Interviewer: An aspartate flanked by lysines sits on a helix of our target, a DUF3889 domain-containing protein. A 65-residue minibinder is modelled against that helix and a nearby strand.

The target sequence is: MNNVDSQFFEEHYRQQTINGQATWTEGGAVTKCGIPWSTNQYMTVAVGTNSLYQCGQMLKVRNPATSREILVTVVDETPGYSQNQINLHRKAFEALGVNLQQGIMNVKITPVHDFTQKKWGKYLMDIAKTAYPLYRVDEYNFIDKTQISPEQTKETYEYVLQSSQDRFTVQGAVLYNPKNDRVLSFNMSEK

The starting binder is: MKDTTLEVYLKKNKLKIIRKSPEGKIEFVREVDLDDTGSEIKMDKNESYLFTKNGRIKIIAEQID

A model of the two together, with the target as the first chain:
């Protein structure tokens, strides 16, 4: 794959399964995210300081050697880890079916989209498909999620519309109350 | 002048979108299932717009029982 557009490449990694490695830790009392390592019975993970995985993000982690799979919450940082390296709580590491003495395992890491992100991404995509019935829209691209206030969150998505004759982008955003997932407004525009 | 309109109806996890001409003629209907995981969109009736290069498309959305 050509890497001349790093922004495009980062967007794909937010949505895609990658091959990586997992180590383990007992964790500590204080985390960078303010979320305890004990969350969800220690199904928790730390990621690199510059990771695209954000605090509170859920990751699906699969050990292909055992076929075991867990969901973990990002709670902390591990300095020096790359995007494909994660540091699981000891209990999460053990749940993937390997001995702690191995210290490291190969894993498949899939970001679990927020139900809101999947819901709104698909919702606005279906609106775009209906607005432009002669165009193909294959997928949505998550652009941004911003909490404006405790009752207002904005999510922004992009859609590439393509026909035999042209190609253009529609940007769509939804404003919703994150406490009850109720829609306040949307907007969409061609770029 | 009147707008092309998308009427968006959400019933449980099913979405029905009706594209209408400015004169009110149905041009296209799309029906889809939104979410296999069981999450549900919640909304009051609302209006928004898709701004196109040459104008806009009005979007009228509501949740129905």
């Amino acid at each position: 794959m050509n890497n001349v557009d790093s922004q495009f490449f980062e967007e794909h990694y937010r949505q895609q399964t990658i091959n990586g490695q997992a180590t383990w830790t007992e964790g500590g009392a204080v985390t960078k995210c303010g979320i305890p390592w004990s969350t969800n019975q220690y199904m928790t993970v730390a990621v690199g300081t510059n990771s695209l995985y954000q605090c509170g993000q859920m990751l699906k982690v699969r050990n292909p050697a055992t076929s075991r799979e867990i969901l973990v919450t990002v709670v902390d940082e591990t300095p020096g880890y790359s995007q494909n390296q994660i540091n699981l709580h000891r209990k999460a590491f053990e749940a993937l079916g390997v001995n702690l003495q191995q210290g490291i395992m190969n894993v498949k890491i899939t970001p679990v989209h927020d139900f809101t992100q999947k819901k709104w991404g698909k919702y606005l995509m279906d609106i775009a498909k209906t607005a432009y019935p002669l165009y193909r829209v294959d997928e949505y691209n998550f652009i941004d999620k911003t909490q404006i206030s405790p009752e207002q969150t904005k999510e922004t998505y992009e859609y590439v519309l393509q026909s035999s004759q042209d190609r253009f982008t529609v940007q769509g955003a939804v404003l919703y109350n994150p406490k009850n997932d109720r829609v306040l407004s949307f907007n969409m525009s061609e770029k | 002048m009147k707008d092309t309109t998308l009427e968006v109806y959400l019933k449980k996890n099913k979405l029905k979108i009706i594209r209408k001409s400015p004169e009110g003629k149905i041009e296209f209907v799309r029906e889809v299932d939104l979410d296999d995981t069981g999450s549900e969109i919640k909304m009051d009736k609302n209006e928004s717009y898709l701004f196109t290069k040459n104008g806009r498309i009005k979007i009228i959305a509501e949740q129905i029982d």

How should we read what follows?

Designer: Every structure and every effect on binding here is a computational prediction, not a measurement. Each step makes a substitution in the current lead, the best design so far, and is judged against it.

Interviewer: Binder Leu6, on the first strand, rests against target Thr130 and Ala131. Will the target be bound less tightly after p.Leu6Phe?

Designer: Yes, less tightly, the prediction says. No reliable bound arrangement emerges, so it is only a guess that the ring is too bulky. The starting design remains the current lead.

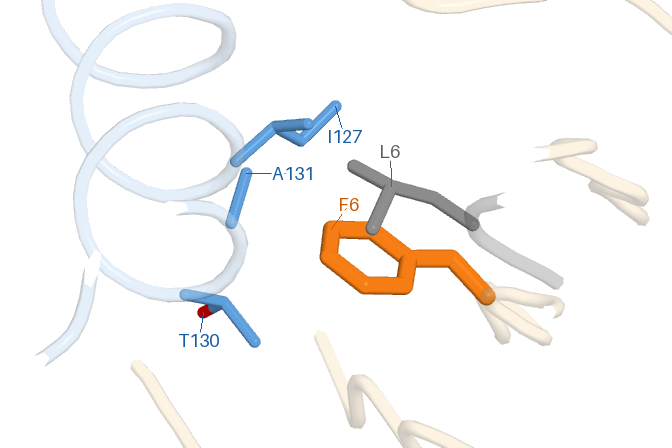
The site of p.Leu6Phe, with the old side chain gray, the new one orange, and target Ile127, Thr130 and Ala131 blue. In every panel, a dashed line is a polar contact in that particular model; the text goes by what most predictions agree on, which may be fewer bonds.

Interviewer: Binder Leu50, on the fourth strand, touches target Tyr132 and Met188. Say we engineer in p.Leu50Glu. Gain, loss, or no real change?

Designer: A large predicted loss, so leucine stays. The variant cannot be placed with confidence, plausibly because a carboxylate is costly to bury among these largely nonpolar side chains.

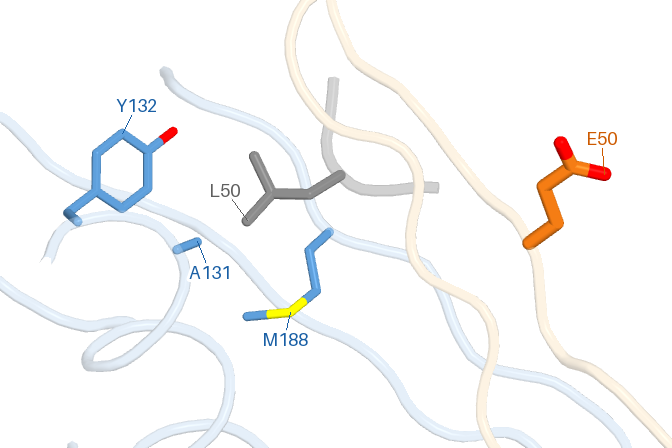
The p.Leu50Glu variant laid onto the earlier pose, beside target Ala131, Tyr132 and Met188.

Interviewer: Leu34, in a binder loop, only grazes target Lys122 and Asp126. Gain, loss or no change from p.Leu34Phe?

Designer: A predicted gain, and this becomes the current lead. Phe34 lies against target Lys122 and Tyr123, although binder Ile57 loses touch with target Ala131. The larger ring probably reaches surface that leucine leaves uncovered.

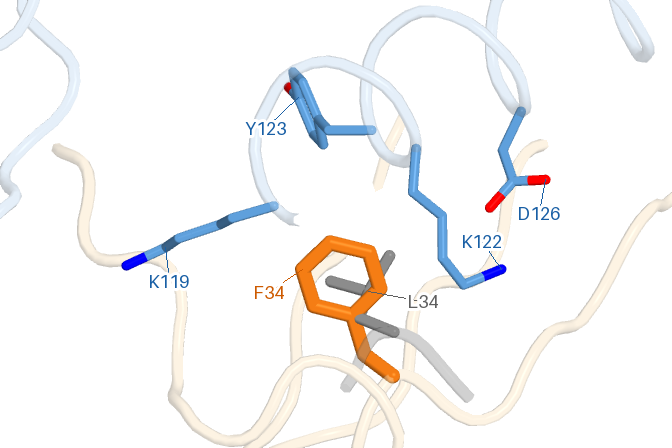
The site of p.Leu34Phe, with the old binder laid onto the new pose, near target Lys122, Tyr123 and Asp126.

Interviewer: Back to binder Leu50, against target Tyr132 and Met188. Will binding be less tight after p.Leu50Phe?

Designer: Yes, less tight as modelled, and leucine is kept. The ring adds target Ala128, Ala131, Val170 and Ser189 to those contacts, but binder Tyr49 loses its backbone hydrogen bond with target Met188. Extra bulk may pry at the pairing between the strands.

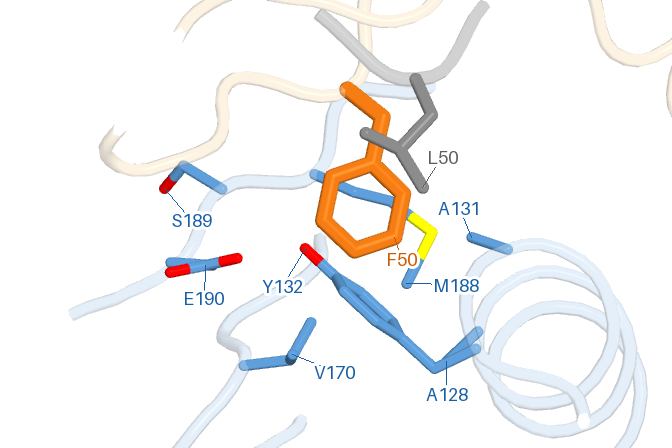
The site of p.Leu50Phe among target Ala128, Ala131, Tyr132, Val170, Met188 and Ser189.

Interviewer: Binder Val32, on the third strand, leans on target Asp126, the aspartate we began with. Say we introduce p.Val32Ser. Gain, loss, or no real change?

Designer: A computed gain, carried forward alongside Phe34. Ser32 hydrogen-bonds to the aspartate, whose charged group is likely better served by a hydroxyl than by valine's methyl groups.

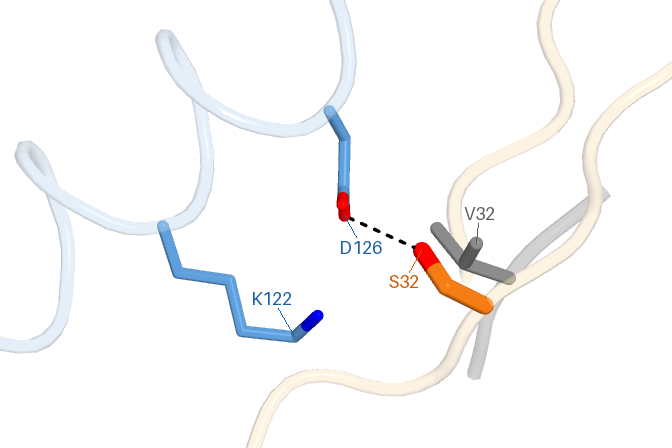
The site of p.Val32Ser, with target Lys122 and Asp126.

Interviewer: Binder Phe51, on the fourth strand, makes backbone hydrogen bonds with target Met188 and Glu190 and touches Ser189. Gain, loss or no change from p.Phe51Tyr?

Designer: No real change is predicted, and the current lead keeps phenylalanine. Tyrosine makes the same contacts, so its hydroxyl seems to add little.

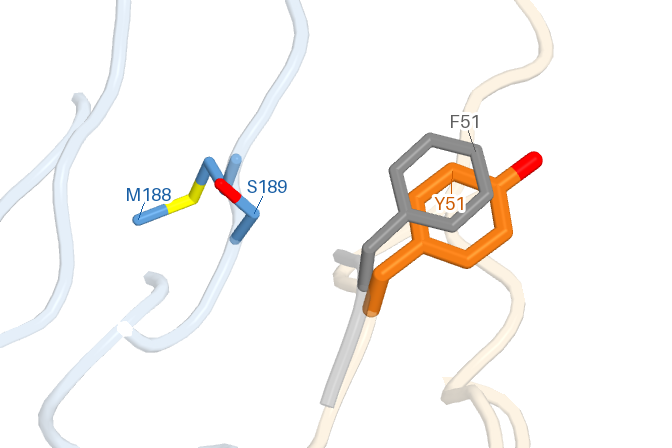
The site of p.Phe51Tyr, with target Met188 and Ser189.

Interviewer: Binder Ile17, on the second strand, sits against target Asp126, Ile127 and Thr130. Will the target be held less tightly after p.Ile17Ala?

Designer: Yes, far less tightly by prediction, so isoleucine stays. There is no dependable model of this complex, but alanine would presumably leave a hollow where the binder's sheet meets the helix.

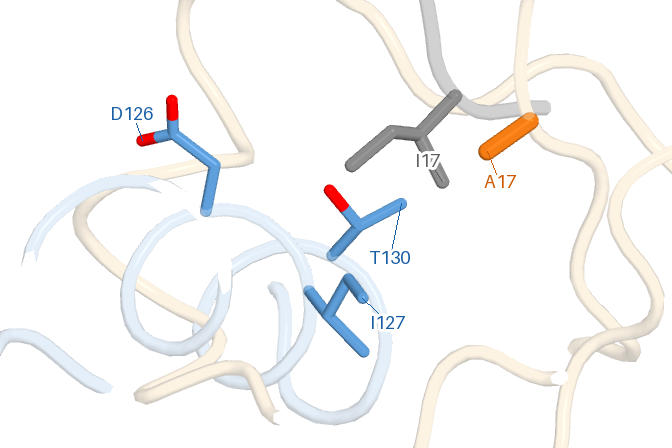
The p.Ile17Ala variant laid onto the earlier pose, beside target Asp126, Ile127 and Thr130.

Interviewer: In the current lead, third-strand Arg30 touches target Asp126 and Lys129 and hydrogen-bonds to Thr130. Say we make p.Arg30Tyr. Gain, loss, or no real change?

Designer: A predicted gain, and Tyr30 joins the current lead. It hydrogen-bonds to target Asp126 and lies against both that residue and Thr130. Elsewhere, binder Leu10 meets target Tyr123, binder Arg19 bonds to the backbone of target Thr130, and binder Ser32 bonds to target Lys122. Removing a positive charge beside target Lys129 may help, as may the ring's packing.

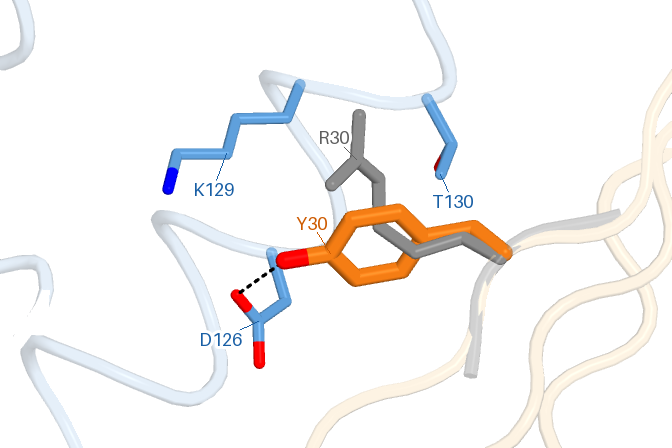
The site of p.Arg30Tyr, with the old binder laid onto the new pose, near target Asp126, Lys129 and Thr130.

Interviewer: Binder Leu6 still touches target Thr130 and Ala131. Gain, loss or no change from p.Leu6Ile?

Designer: A large computed loss, so it is dropped. Isoleucine touches the same residues, and some packing appears elsewhere. However, binder Leu10 leaves target Tyr123, and binder Arg19 and Asn46 lose hydrogen bonds to the target backbone at Thr130 and Leu184, respectively. Branching nearer the backbone may shift the binder's seating, though the local contacts don't explain so large an effect.

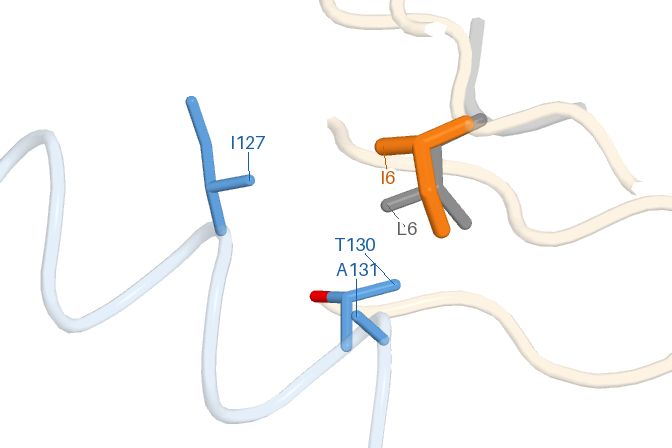
The site of p.Leu6Ile, with target Ile127, Thr130 and Ala131.

Interviewer: Binder Thr52, in the loop after the fourth strand, contacts target Glu190. Will binding be less tight after p.Thr52Val?

Designer: Yes, it is expected to be, and threonine stays. Valine also reaches target Tyr132, but binder Tyr49 and Phe51 lose their backbone hydrogen bonds with target Met188. The new nonpolar contact seems to come at the expense of strand pairing.

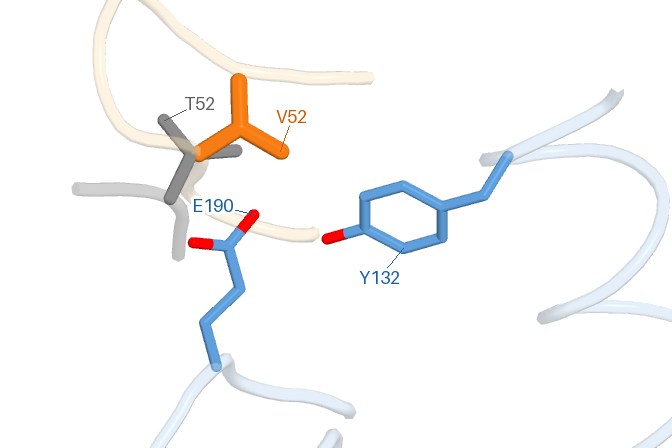
The site of p.Thr52Val, with target Tyr132 and Glu190.

Interviewer: Binder Phe51 pairs with target Met188 and Glu190 and rests on Ser189. Say we engineer in p.Phe51Glu. Gain, loss, or no real change?

Designer: A predicted loss, so the current lead stands. Glutamate keeps those contacts, but among other shifts, binder Glu40 loses its bond to target Lys119, and binder Asn46 parts from target Leu184 and Phe186. Since tyrosine is tolerated, the position may prefer a ring, or disfavor negative charge near target Glu190.

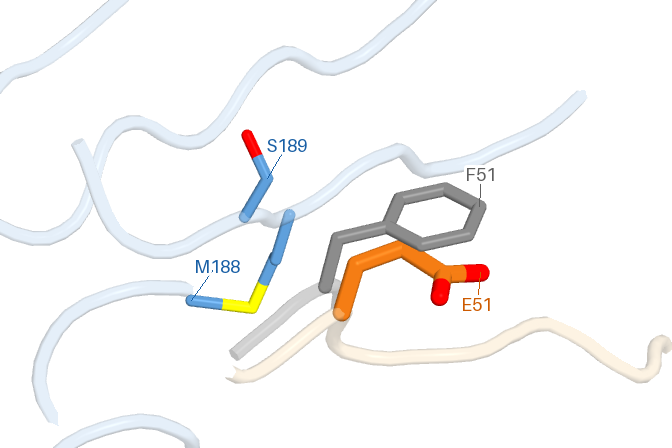
The site of p.Phe51Glu, with target Met188 and Ser189.

Interviewer: Binder Asn46, on the fourth strand, hydrogen-bonds to the backbone of target Leu184 and touches Phe186. Gain, loss or no change from p.Asn46Trp?

Designer: A large loss as modelled, so asparagine stays. Tryptophan lies against target Ser185 and Phe186 but gives up that hydrogen bond, and binder Tyr49 loses its pairing with target Met188. A small polar side chain probably keeps the strands aligned better than a bulky one.

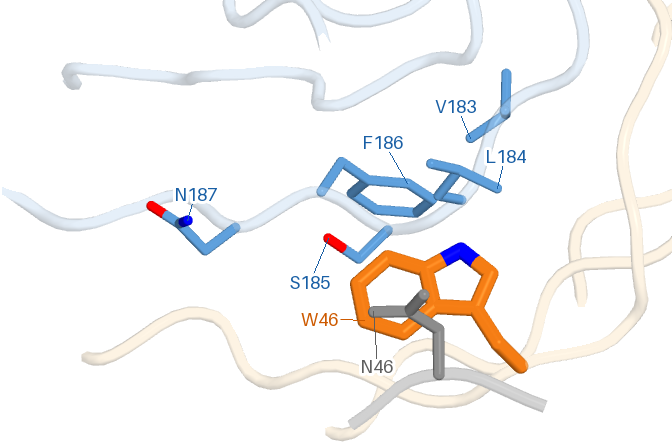
The site of p.Asn46Trp, along target Val183 through Asn187.

Interviewer: Binder Tyr30 bonds to target Asp126 and rests on it and Thr130. Will the target be bound less tightly after p.Tyr30Gln?

Designer: Yes, far less tightly in the prediction, and tyrosine is kept. Glutamine hydrogen-bonds to both residues, but the packing goes, as do the contacts that binder Leu10, Arg19 and Ser32 gain with tyrosine. Glutamine is neutral too, so charge removal alone seems not to explain tyrosine's advantage over arginine. The ring likely matters.

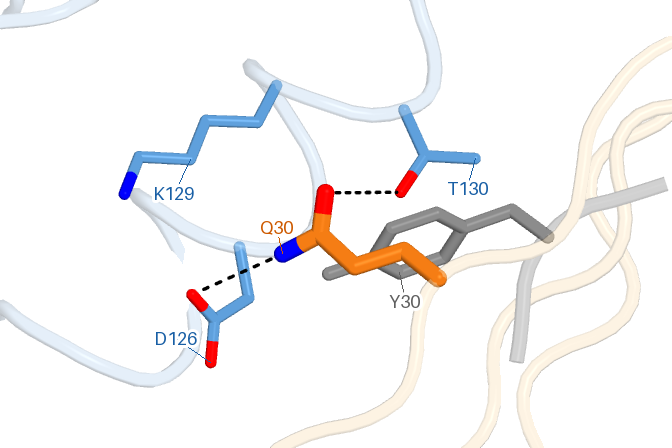
The site of p.Tyr30Gln, with target Asp126, Lys129 and Thr130.

Interviewer: Binder Ser32 hydrogen-bonds to target Lys122 and Asp126. Say we introduce p.Ser32Lys. Gain, loss, or no real change?

Designer: A large predicted loss, so serine stays. The lysine forms a salt bridge with target Asp126, and binder Asp36 gains bridges to target Lys118 and Lys122. Yet binder Phe34 comes away from target Lys122 and Tyr123. The long side chain may displace that loop, at a cost the salt bridges don't repay.

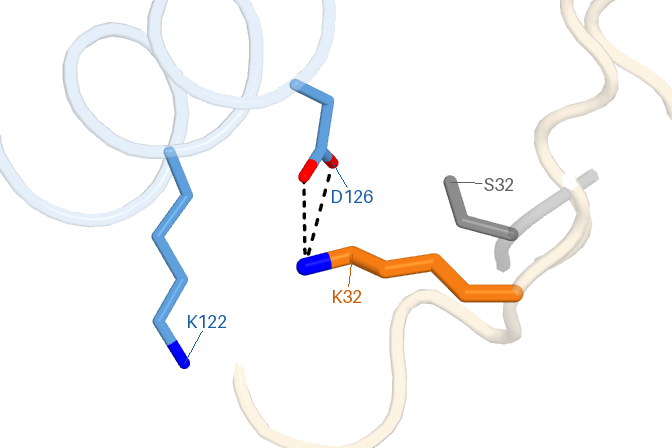
The site of p.Ser32Lys, with target Lys122 and Asp126.

Interviewer: Take binder Leu6, against target Thr130 and Ala131, now with Tyr30, Ser32 and Phe34 in the binder. Gain, loss or no change from p.Leu6Phe?

Designer: A large computed loss, and leucine remains. The ring additionally reaches target Ile127, but binder Arg19 loses its bond to the backbone of target Ala131, and binder Asn46 leaves target Leu184 and Phe186. With phenylalanine faring worse in both backgrounds, and isoleucine worse too, leucine's shape appears to matter.

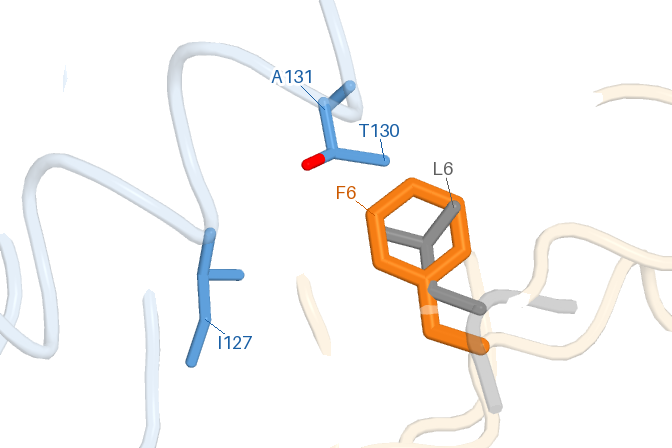
The site of p.Leu6Phe in the current lead, with target Ile127, Thr130 and Ala131.

Interviewer: Which design comes out best overall?

Designer: The one carrying p.Arg30Tyr/p.Val32Ser/p.Leu34Phe. It is predicted to be a far better binder than the starting design, with a confidently modelled interface.

Its sequence is: MKDTTLEVYLKKNKLKIIRKSPEGKIEFVYESDFDDTGSEIKMDKNESYLFTKNGRIKIIAEQID

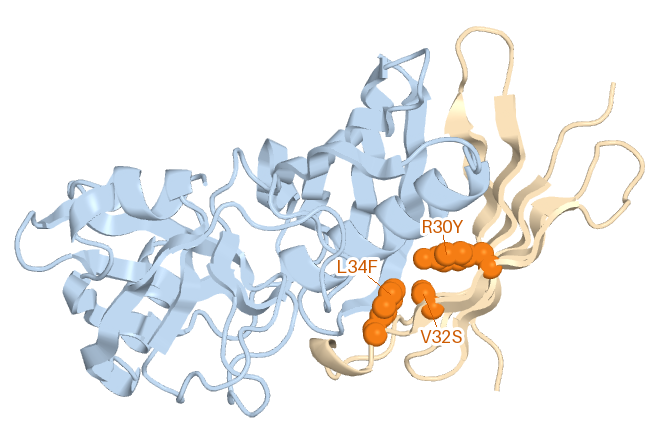
The whole final complex, with the target pale blue, the binder pale orange, and the side chains changed by p.Arg30Tyr/p.Val32Ser/p.Leu34Phe as orange spheres.

Interviewer: So what does this target want from a binder?

Designer: Along the helix, the predictions favor neutral hydrogen-bonding partners for target Asp126: an aromatic one at binder position 30 and a small one at 32. They also favor a ring at binder position 34 against target Lys122 and Tyr123, with binder Leu6 and Ile17 supplying fitted nonpolar packing around target Thr130.

Along the target strand, they favor intact backbone pairing, with the binder offering a small polar Asn46, a moderately sized nonpolar Leu50, phenylalanine or tyrosine at 51, and Thr52. The binder loop from Ile41 to Asp44 also contacts the target, but no step tests it.

They disfavor negative charge at binder positions 50 and 51, trimming Ile17, and added bulk at 6, 32, 46 or 50. In these models, extra contacts, even salt bridges, are a poor trade when strand pairing or the packing of binder Phe34 is lost.